# Side-chain preferences at an antibody–thioredoxin interface

The target is a thioredoxin from unclassified Armatimonadota: MSNPIIQLTTANFKSEVLDNETPILIDFWAPWCGPCRAMKPILAEVAETVAGKARIAQLNVDDEPEIASIFGISSIPTCYLMKGNRALTSFTGVLPPGEVASRILAKVDTV

The starting binder is an antibody Fv: VH: QVQLVQSGGGLVKPGGSLRLSCAASGFDIELSRLSWIRQAPGKGLEWVSDINYILDLTEYADFVKGRLTISRDNVKNSMYLHMNSLRVEDTAVYYCARQFVGSAVWGQGTLVTVSA VL: EIVMTQSPGTLSLSPGETATLSCRASQMVDSLFLAWYQQRRGQAPRLLIYGASNRPTDTPDRFRGSGSGTDFILTISRLEPEDFAVYYCQYYDIKLSTFGQGTKLEIK

Predicted complex (target, then binder):
Amino acid sequence: MSNPIIQLTTANFKSEVLDNETPILIDFWAPWCGPCRAMKPILAEVAETVAGKARIAQLNVDDEPEIASIFGISSIPTCYLMKGNRALTSFTGVLPPGEVASRILAKVDTV
Amino acid sequence: QVQLVQSGGGLVKPGGSLRLSCAASGFDIELSRLSWIRQAPGKGLEWVSDINYILDLTEYADFVKGRLTISRDNVKNSMYLHMNSLRVEDTAVYYCARQFVGSAVWGQGTLVTVSA
Amino acid sequence: EIVMTQSPGTLSLSPGETATLSCRASQMVDSLFLAWYQQRRGQAPRLLIYGASNRPTDTPDRFRGSGSGTDFILTISRLEPEDFAVYYCQYYDIKLSTFGQGTKLEIK
Repeated sequence: MSNPIIQLTTANFKSEVLDNETPILIDFWAPWCGPCRAMKPILAEVAETVAGKARIAQLNVDDEPEIASIFGISSIPTCYLMKGNRALTSFTGVLPPGEVASRILAKVDTV
Repeated sequence: QVQLVQSGGGLVKPGGSLRLSCAASGFDIELSRLSWIRQAPGKGLEWVSDINYILDLTEYADFVKGRLTISRDNVKNSMYLHMNSLRVEDTAVYYCARQFVGSAVWGQGTLVTVSA
Repeated sequence: EIVMTQSPGTLSLSPGETATLSCRASQMVDSLFLAWYQQRRGQAPRLLIYGASNRPTDTPDRFRGSGSGTDFILTISRLEPEDFAVYYCQYYDIKLSTFGQGTKLEIK
């Protein structure tokens, strides 16, 4: 089952996040961030695990500083799990794929 | 160009009500954090309220105590401050602002005078 | 609740001098959310410094922000006549915004 990682921008943020009731995990990252590079393969694995229940996205904070500001992003990587305009959970730093998937699934089944 | 244009304001008696308007152009208010900040004559800046639609956050300073309510109209791309049970100490210039890390746009300010 | 305290309340200097303005937070804060504003008489505030030390493109390089934790400084070198104004520090995170009470920089 395909669950491709979505590249979020200001242009698609409303349609992909606010107007979509399927939960989405957003990875806030930047090209200069060493630990952020470890997240991409982790998120690819998580996307397969949570397919059908949640989507996975990335937002480059250098390209989208206004959205990053709204989320109060002060360290990266930071992830937010969103459902519409509700933040279900968040975490900072690199986590193993099983832990990321577990955090997503714990929240999508309660809302 | 990103711009905030304010309207409303004026003279009201204590206990009265007023609605301030803040019309946005050049950006989508749904993708913004918007604030009301006030400044009493000869005094400093005082935060009143924020609205952040993306995170479903609406916050108020303690001194408003349910008397002031922020709202928005996405069709008109506008934000409002609904002011009720006004007191003399609410007399101030009221600013709306759009604030991000690294960027801020302020409206021109609207005077509210509460006087018997 | 976070309180921002500015000092001095008023600073009297002459053009060409250097002004040093202080802002203290009541607890440790993330400097990313620390901003400085300038307000000239009869005008809306203008963003001067963000992230404690970064200048937006329209801020002259004579304005320098520094500090972290609880103590923040705005330094204004080579004061120009238009720099005589009121300066506010602001802490703002996703939940709240709070301003210091201001420092008035006036011509001696």

The site centres on a hydrophobic patch where the target's helical residues F13, L18, I70 and F71 meet the strand residues Y80 and M82. Around it lie the charged K14 and E66, the polar S69 and N85, and a loop running from G72 to S74. Binder residues are labelled heavy or light, and unlabelled residues belong to the target. Numbering is sequential along each chain and follows no antibody scheme.

In the starting design, CDR-H2 covers the patch, CDR-H3 lies against E66, S69 and I70, and CDR-H1 reaches K14. The light chain meets F71 and the adjoining loop. All structures and binding effects described here are computed, not measured. Each round is compared with the reference, the best design up to that point.

## CDR-H2 and the neighbouring loops

Round 1 tests heavy Y53W + heavy I54L, and predicted affinity decreases sharply. In the reference, heavy Y53 rests against L18 and N85, while heavy I54 sits among F13, L18, I70 and F71. The variant cannot be placed reliably on the target. A larger ring or a differently branched side chain may fit this surface poorly despite remaining hydrophobic, but the two effects cannot be separated.

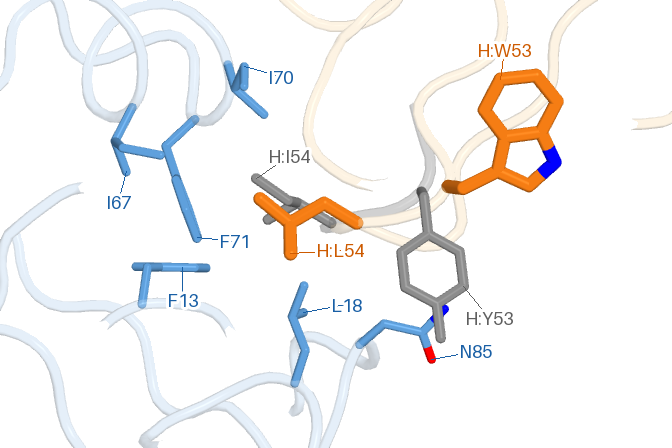
Heavy Y53W + heavy I54L are laid onto the earlier design's pose beside F13, L18, I67, I70, F71 and N85, with old side chains gray, new ones orange and target residues blue. Dashes in these pictures mark polar contacts in a single prediction; the discussion ignores those that don't recur across predictions.

In round 2, heavy Y53N + light I94L is predicted to impair binding. Heavy N53 keeps the backbone hydrogen bond to N85 but gives up the ring's packing against L18 and N85. Light L94 touches F71 just as isoleucine does, so the missing aromatic surface is the likelier cause.

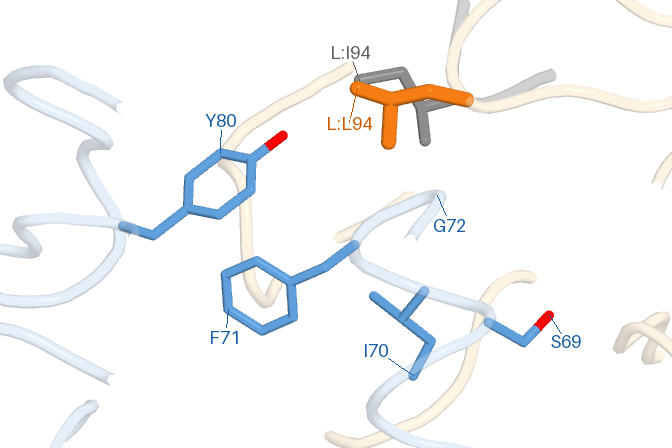
Light I94L is shown with S69, I70, F71, G72 and Y80.

Round 3 introduces heavy S32A + heavy F100Y, which is expected to help, and both mutations enter the reference. Heavy position 32 only grazes I70 with either side chain, and heavy Y100 covers E66, S69 and I70 as phenylalanine does. Elsewhere, heavy E30 gains packing against K14 but approaches the like-charged D19, heavy R98 loses its salt bridge to E66, and heavy V101 stops packing against S69. These mixed changes do not explain the gain.

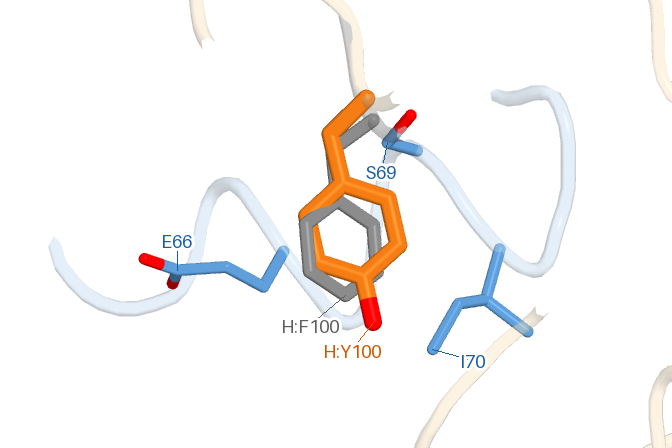
Heavy F100Y appears beside E66, S69 and I70.

## The rim around K14, S74 and N85

With heavy E30W + light L32Q in round 4, predicted affinity falls steeply. Heavy W30 lies against K14 and L18 but cannot reproduce the glutamate's salt bridge to K14. Light Q32 still contacts S74, and heavy L31 gains contact with T10 and I67. The added packing may be poor compensation for the lost charge pair, although the more polar light-chain residue could also contribute.

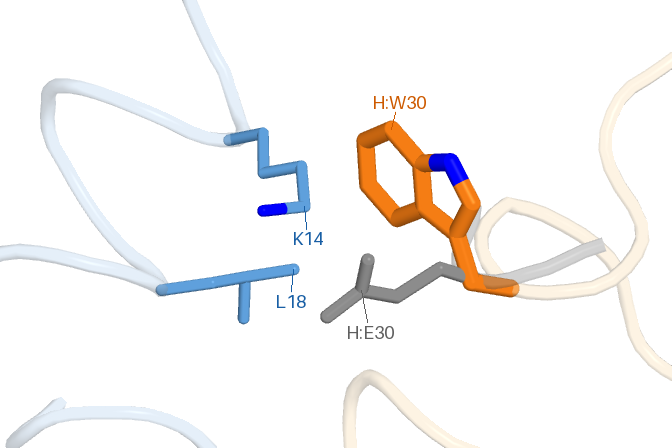
Heavy E30W is drawn with K14 and L18.

Round 5 combines heavy Y53Q + light D30T and is expected to hurt considerably. Heavy Q53 makes no lasting contact in place of the tyrosine's hold on L18 and N85. Light T30 exchanges a hydrogen bond to S74 for packing against A87. The binder also shifts, and heavy Y100 leaves I70, suggesting that the original rim contacts help position the whole Fv.

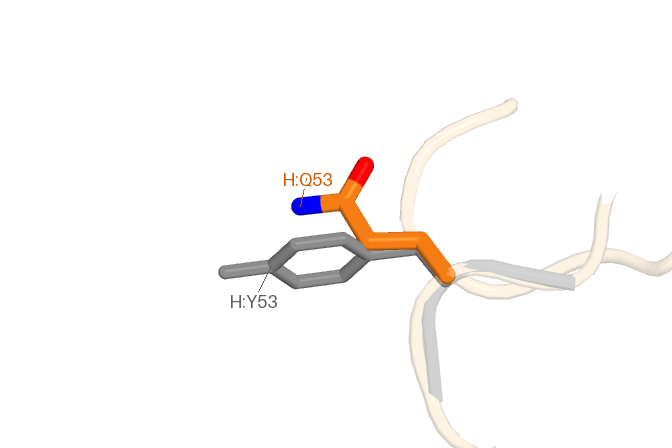
Heavy Y53Q is shown with the old binder laid onto the new pose and no target residue near enough to draw.

Heavy A32L + light L32N, in round 6, is predicted to impair binding severely. In the reference, heavy A32 skims I70 and light L32 leans on S74; the variant yields no dependable pose. Crowding by the larger heavy-chain residue and loss of nonpolar surface on the light chain are both plausible causes.

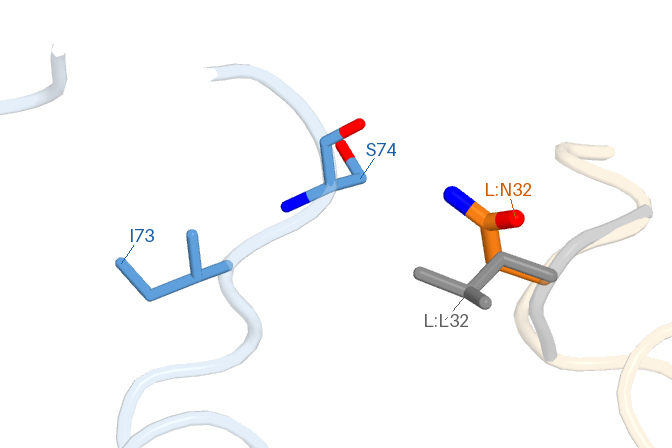
Light L32N is overlaid on the earlier design's pose near I73 and S74.

In round 7, heavy R33M + light L32I lowers predicted affinity. Heavy position 33 remains at the margin of I70, and light position 32 still meets S74. One mutation removes a charge and the other moves a branch point, but the contacts reveal no cause for the decline.

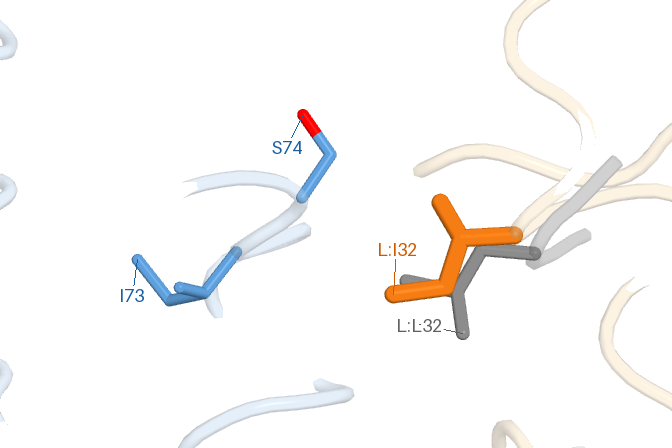
Light L32I is shown beside I73 and S74.

Round 8 makes the single mutation heavy D56N, and predicted affinity increases, so it is carried forward. Both side chains pack against N85. Because the amide preserves the aspartate's shape while removing its charge, a reasonable inference is that a neutral group is less costly to shield from water here.

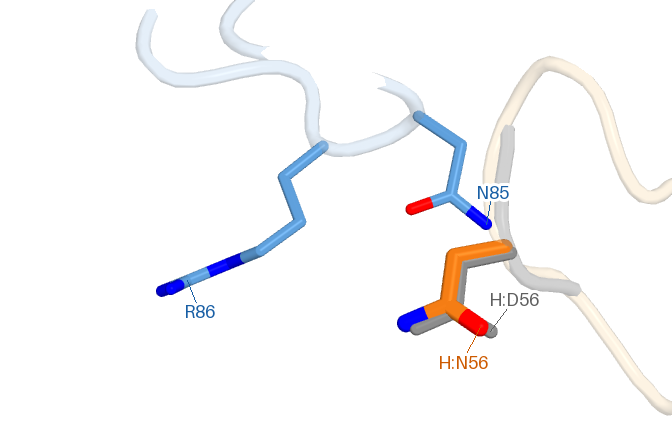
Heavy D56N appears with N85 and R86.

## The E66–F71 helix and its surroundings

Heavy G102F, in round 9, leaves predicted affinity essentially unchanged, and the reference keeps glycine. The new ring reaches P65 and E66, whereas glycine has no persistent partner. Extra contact at this edge of the site thus seems to bring no net benefit.

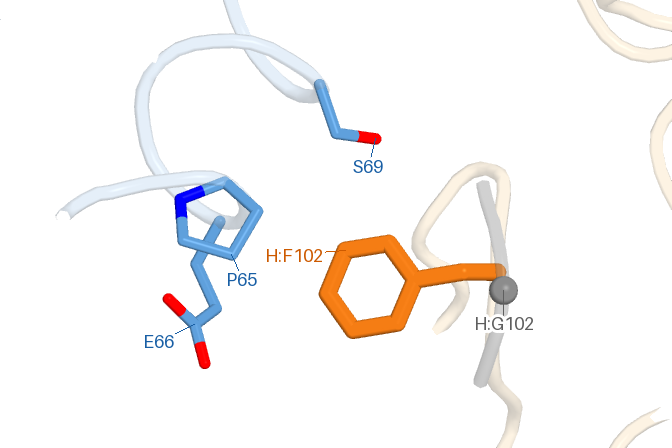
Heavy G102F is drawn with P65, E66 and S69.

Round 10 tries heavy L55V, which is expected to hurt. Leucine spans F71 and M82, while the shorter valine reaches only F71. Since this is the only mutation, the result suggests that heavy position 55 needs enough length to cover the methionine side of the hydrophobic patch.

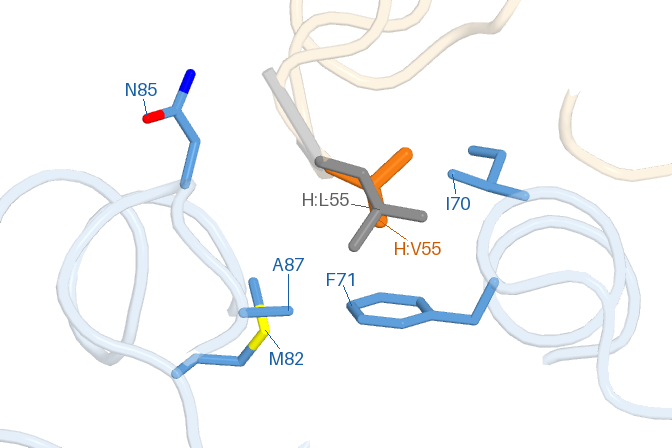
Heavy L55V is shown among I70, F71, M82, N85 and A87.

For heavy N52Y + light I94V in round 11, the predicted loss of affinity is large. In the reference, heavy N52 hydrogen-bonds to the backbone of I70 and light I94 touches F71. No trustworthy pose emerges for the variant. A bulky ring may be unable to stand in for the amide, and valine offers F71 less surface, but neither effect is isolated.

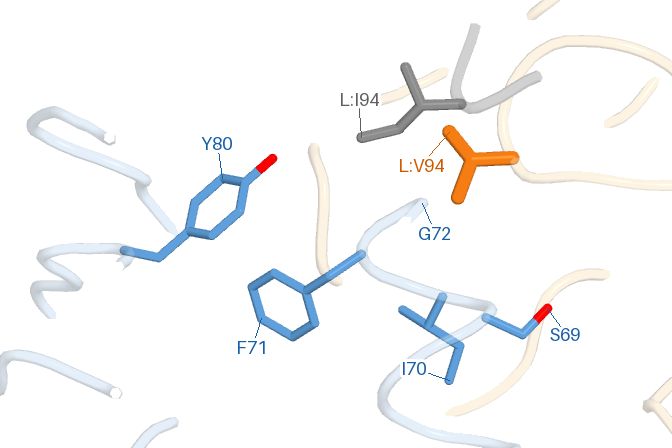
Light I94V appears with S69, I70, F71, G72 and Y80.

In round 12, heavy R33K + light F33R is predicted to impair binding strongly. Heavy K33, like arginine, only brushes I70. Light R33 retains contact with G72 and forms hydrogen bonds to the backbone of G72 and I73, but loses the phenyl ring's packing against S74. The hydrogen bond from light D30 to S74 disappears too, as does the packing of heavy Y53 against N85. The new bonds apparently fail to offset these losses and the likely cost of bringing a charge into the interface.

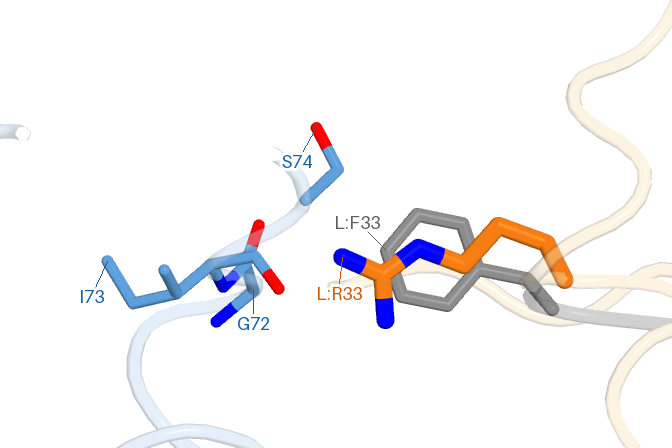
Light F33R is shown beside G72, I73 and S74.

## The hydrophobic patch and its borders

Round 13 introduces heavy L31E, and predicted affinity drops markedly. The leucine makes only glancing contact with T10, F13, K14, L18 and I70, yet replacing it leaves the binder without a reliable placement. A carboxylate is probably unwelcome so near the hydrophobic patch, even with K14 close by.

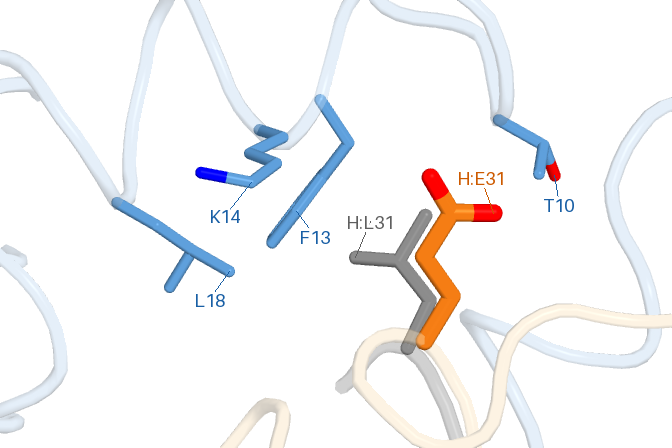
Heavy L31E is laid onto the earlier design's pose with T10, F13, K14 and L18.

Heavy Y100W is expected to hurt in round 14. Tryptophan keeps E66 and S69 but loses I70, while heavy V101 regains packing against S69. The larger ring system appears to match the helix less well than tyrosine does.

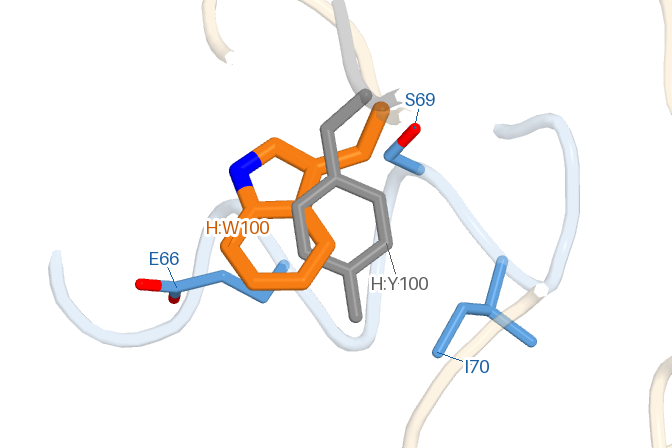
Heavy Y100W is drawn with E66, S69 and I70.

Round 15 pairs heavy N52G + light I94R, greatly decreasing predicted affinity. Glycine removes the amide that bonds to the I70 backbone, and arginine puts a charge where isoleucine meets F71. Either could disrupt the interface, but the variant's pose is too uncertain to show what happens.

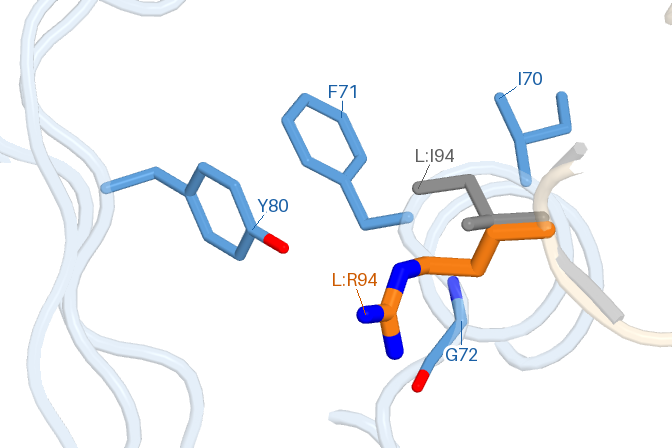
Light I94R is overlaid on the earlier design's pose near I70, F71, G72 and Y80.

In round 16, heavy N52Q + heavy I54V is predicted to improve binding, and both mutations join the reference. Heavy Q52 preserves the hydrogen bond to the I70 backbone and adds packing against that residue. Heavy V54, though smaller, still meets F13, L18, I70 and F71. Heavy L55 now reaches Y80 and forms a main-chain hydrogen bond with N85, and heavy V101 settles against S69. Packing is lost between heavy E30 and K14 and between heavy N56 and N85. Together, the longer amide and smaller hydrophobe may seat CDR-H2 more closely, though neither can be credited alone.

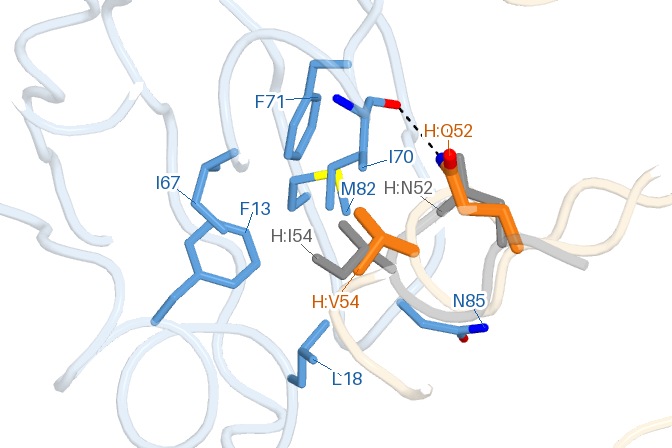
Heavy N52Q + heavy I54V are shown with F13, L18, I67, I70, F71, M82 and N85.

Round 17 tests heavy Y100F + light F33I, which is expected to hurt substantially. Heavy F100 holds E66 and I70 but loses S69. Light I33 keeps neither of the ring's contacts with G72 and S74, and light D30 again loses its hydrogen bond to S74. The parallel with round 12 suggests that light F33 supports its neighbour's bond, although removing the tyrosine hydroxyl may add to the decline.

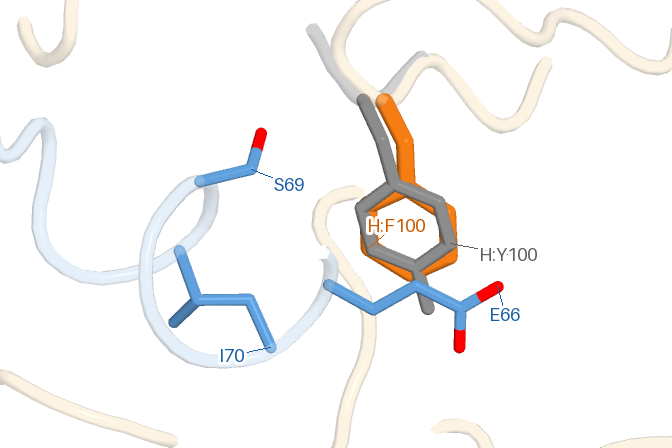
Heavy Y100F appears beside E66, S69 and I70.

## The interface as a whole

The best design is that of round 16, carrying heavy S32A + heavy N52Q + heavy I54V + heavy D56N + heavy F100Y with an unchanged light chain. Its predicted binding is far better than that of the starting design, and its interface is modelled with confidence.

Its sequence is: VH: QVQLVQSGGGLVKPGGSLRLSCAASGFDIELARLSWIRQAPGKGLEWVSDIQYVLNLTEYADFVKGRLTISRDNVKNSMYLHMNSLRVEDTAVYYCARQYVGSAVWGQGTLVTVSA VL: EIVMTQSPGTLSLSPGETATLSCRASQMVDSLFLAWYQQRRGQAPRLLIYGASNRPTDTPDRFRGSGSGTDFILTISRLEPEDFAVYYCQYYDIKLSTFGQGTKLEIK

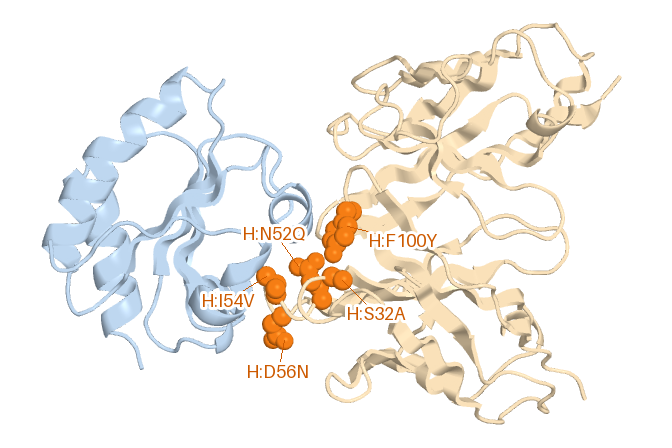
The whole final complex is shown with the target pale blue, the binder pale orange and the side chains that differ from the start as orange spheres.

The predictions favor a binder whose CDR-H2 fits the hydrophobic patch closely. This means tyrosine at heavy 53 against L18 and N85, and leucine at heavy 55, long enough to span F71, Y80 and M82. An amide at heavy 52 bonds to the I70 backbone, and a β-branched hydrophobe at heavy 54 fills the centre, with glutamine and valine the best pair tried. At heavy 56, neutral asparagine is preferred to aspartate.

Around this core, they favor tyrosine at heavy 100 across E66, S69 and I70, and leucine over glutamate at heavy 31. Less certainly, since the evidence comes from paired mutations, they support an acid at heavy 30 facing K14, a small residue at heavy 32, and isoleucine at light 94 against F71. The same caution applies to keeping light D30, light L32 and the aromatic light F33 along the G72–S74 loop.

The changes to avoid, by these predictions, are new charges beside the hydrophobic patch, a shorter side chain at heavy 55, and loss of the rings at heavy 53 and light 33. Added bulk is no substitute for fit: every variant with a new tryptophan is predicted to bind less well, and an extra ring at heavy 102 brings no expected gain.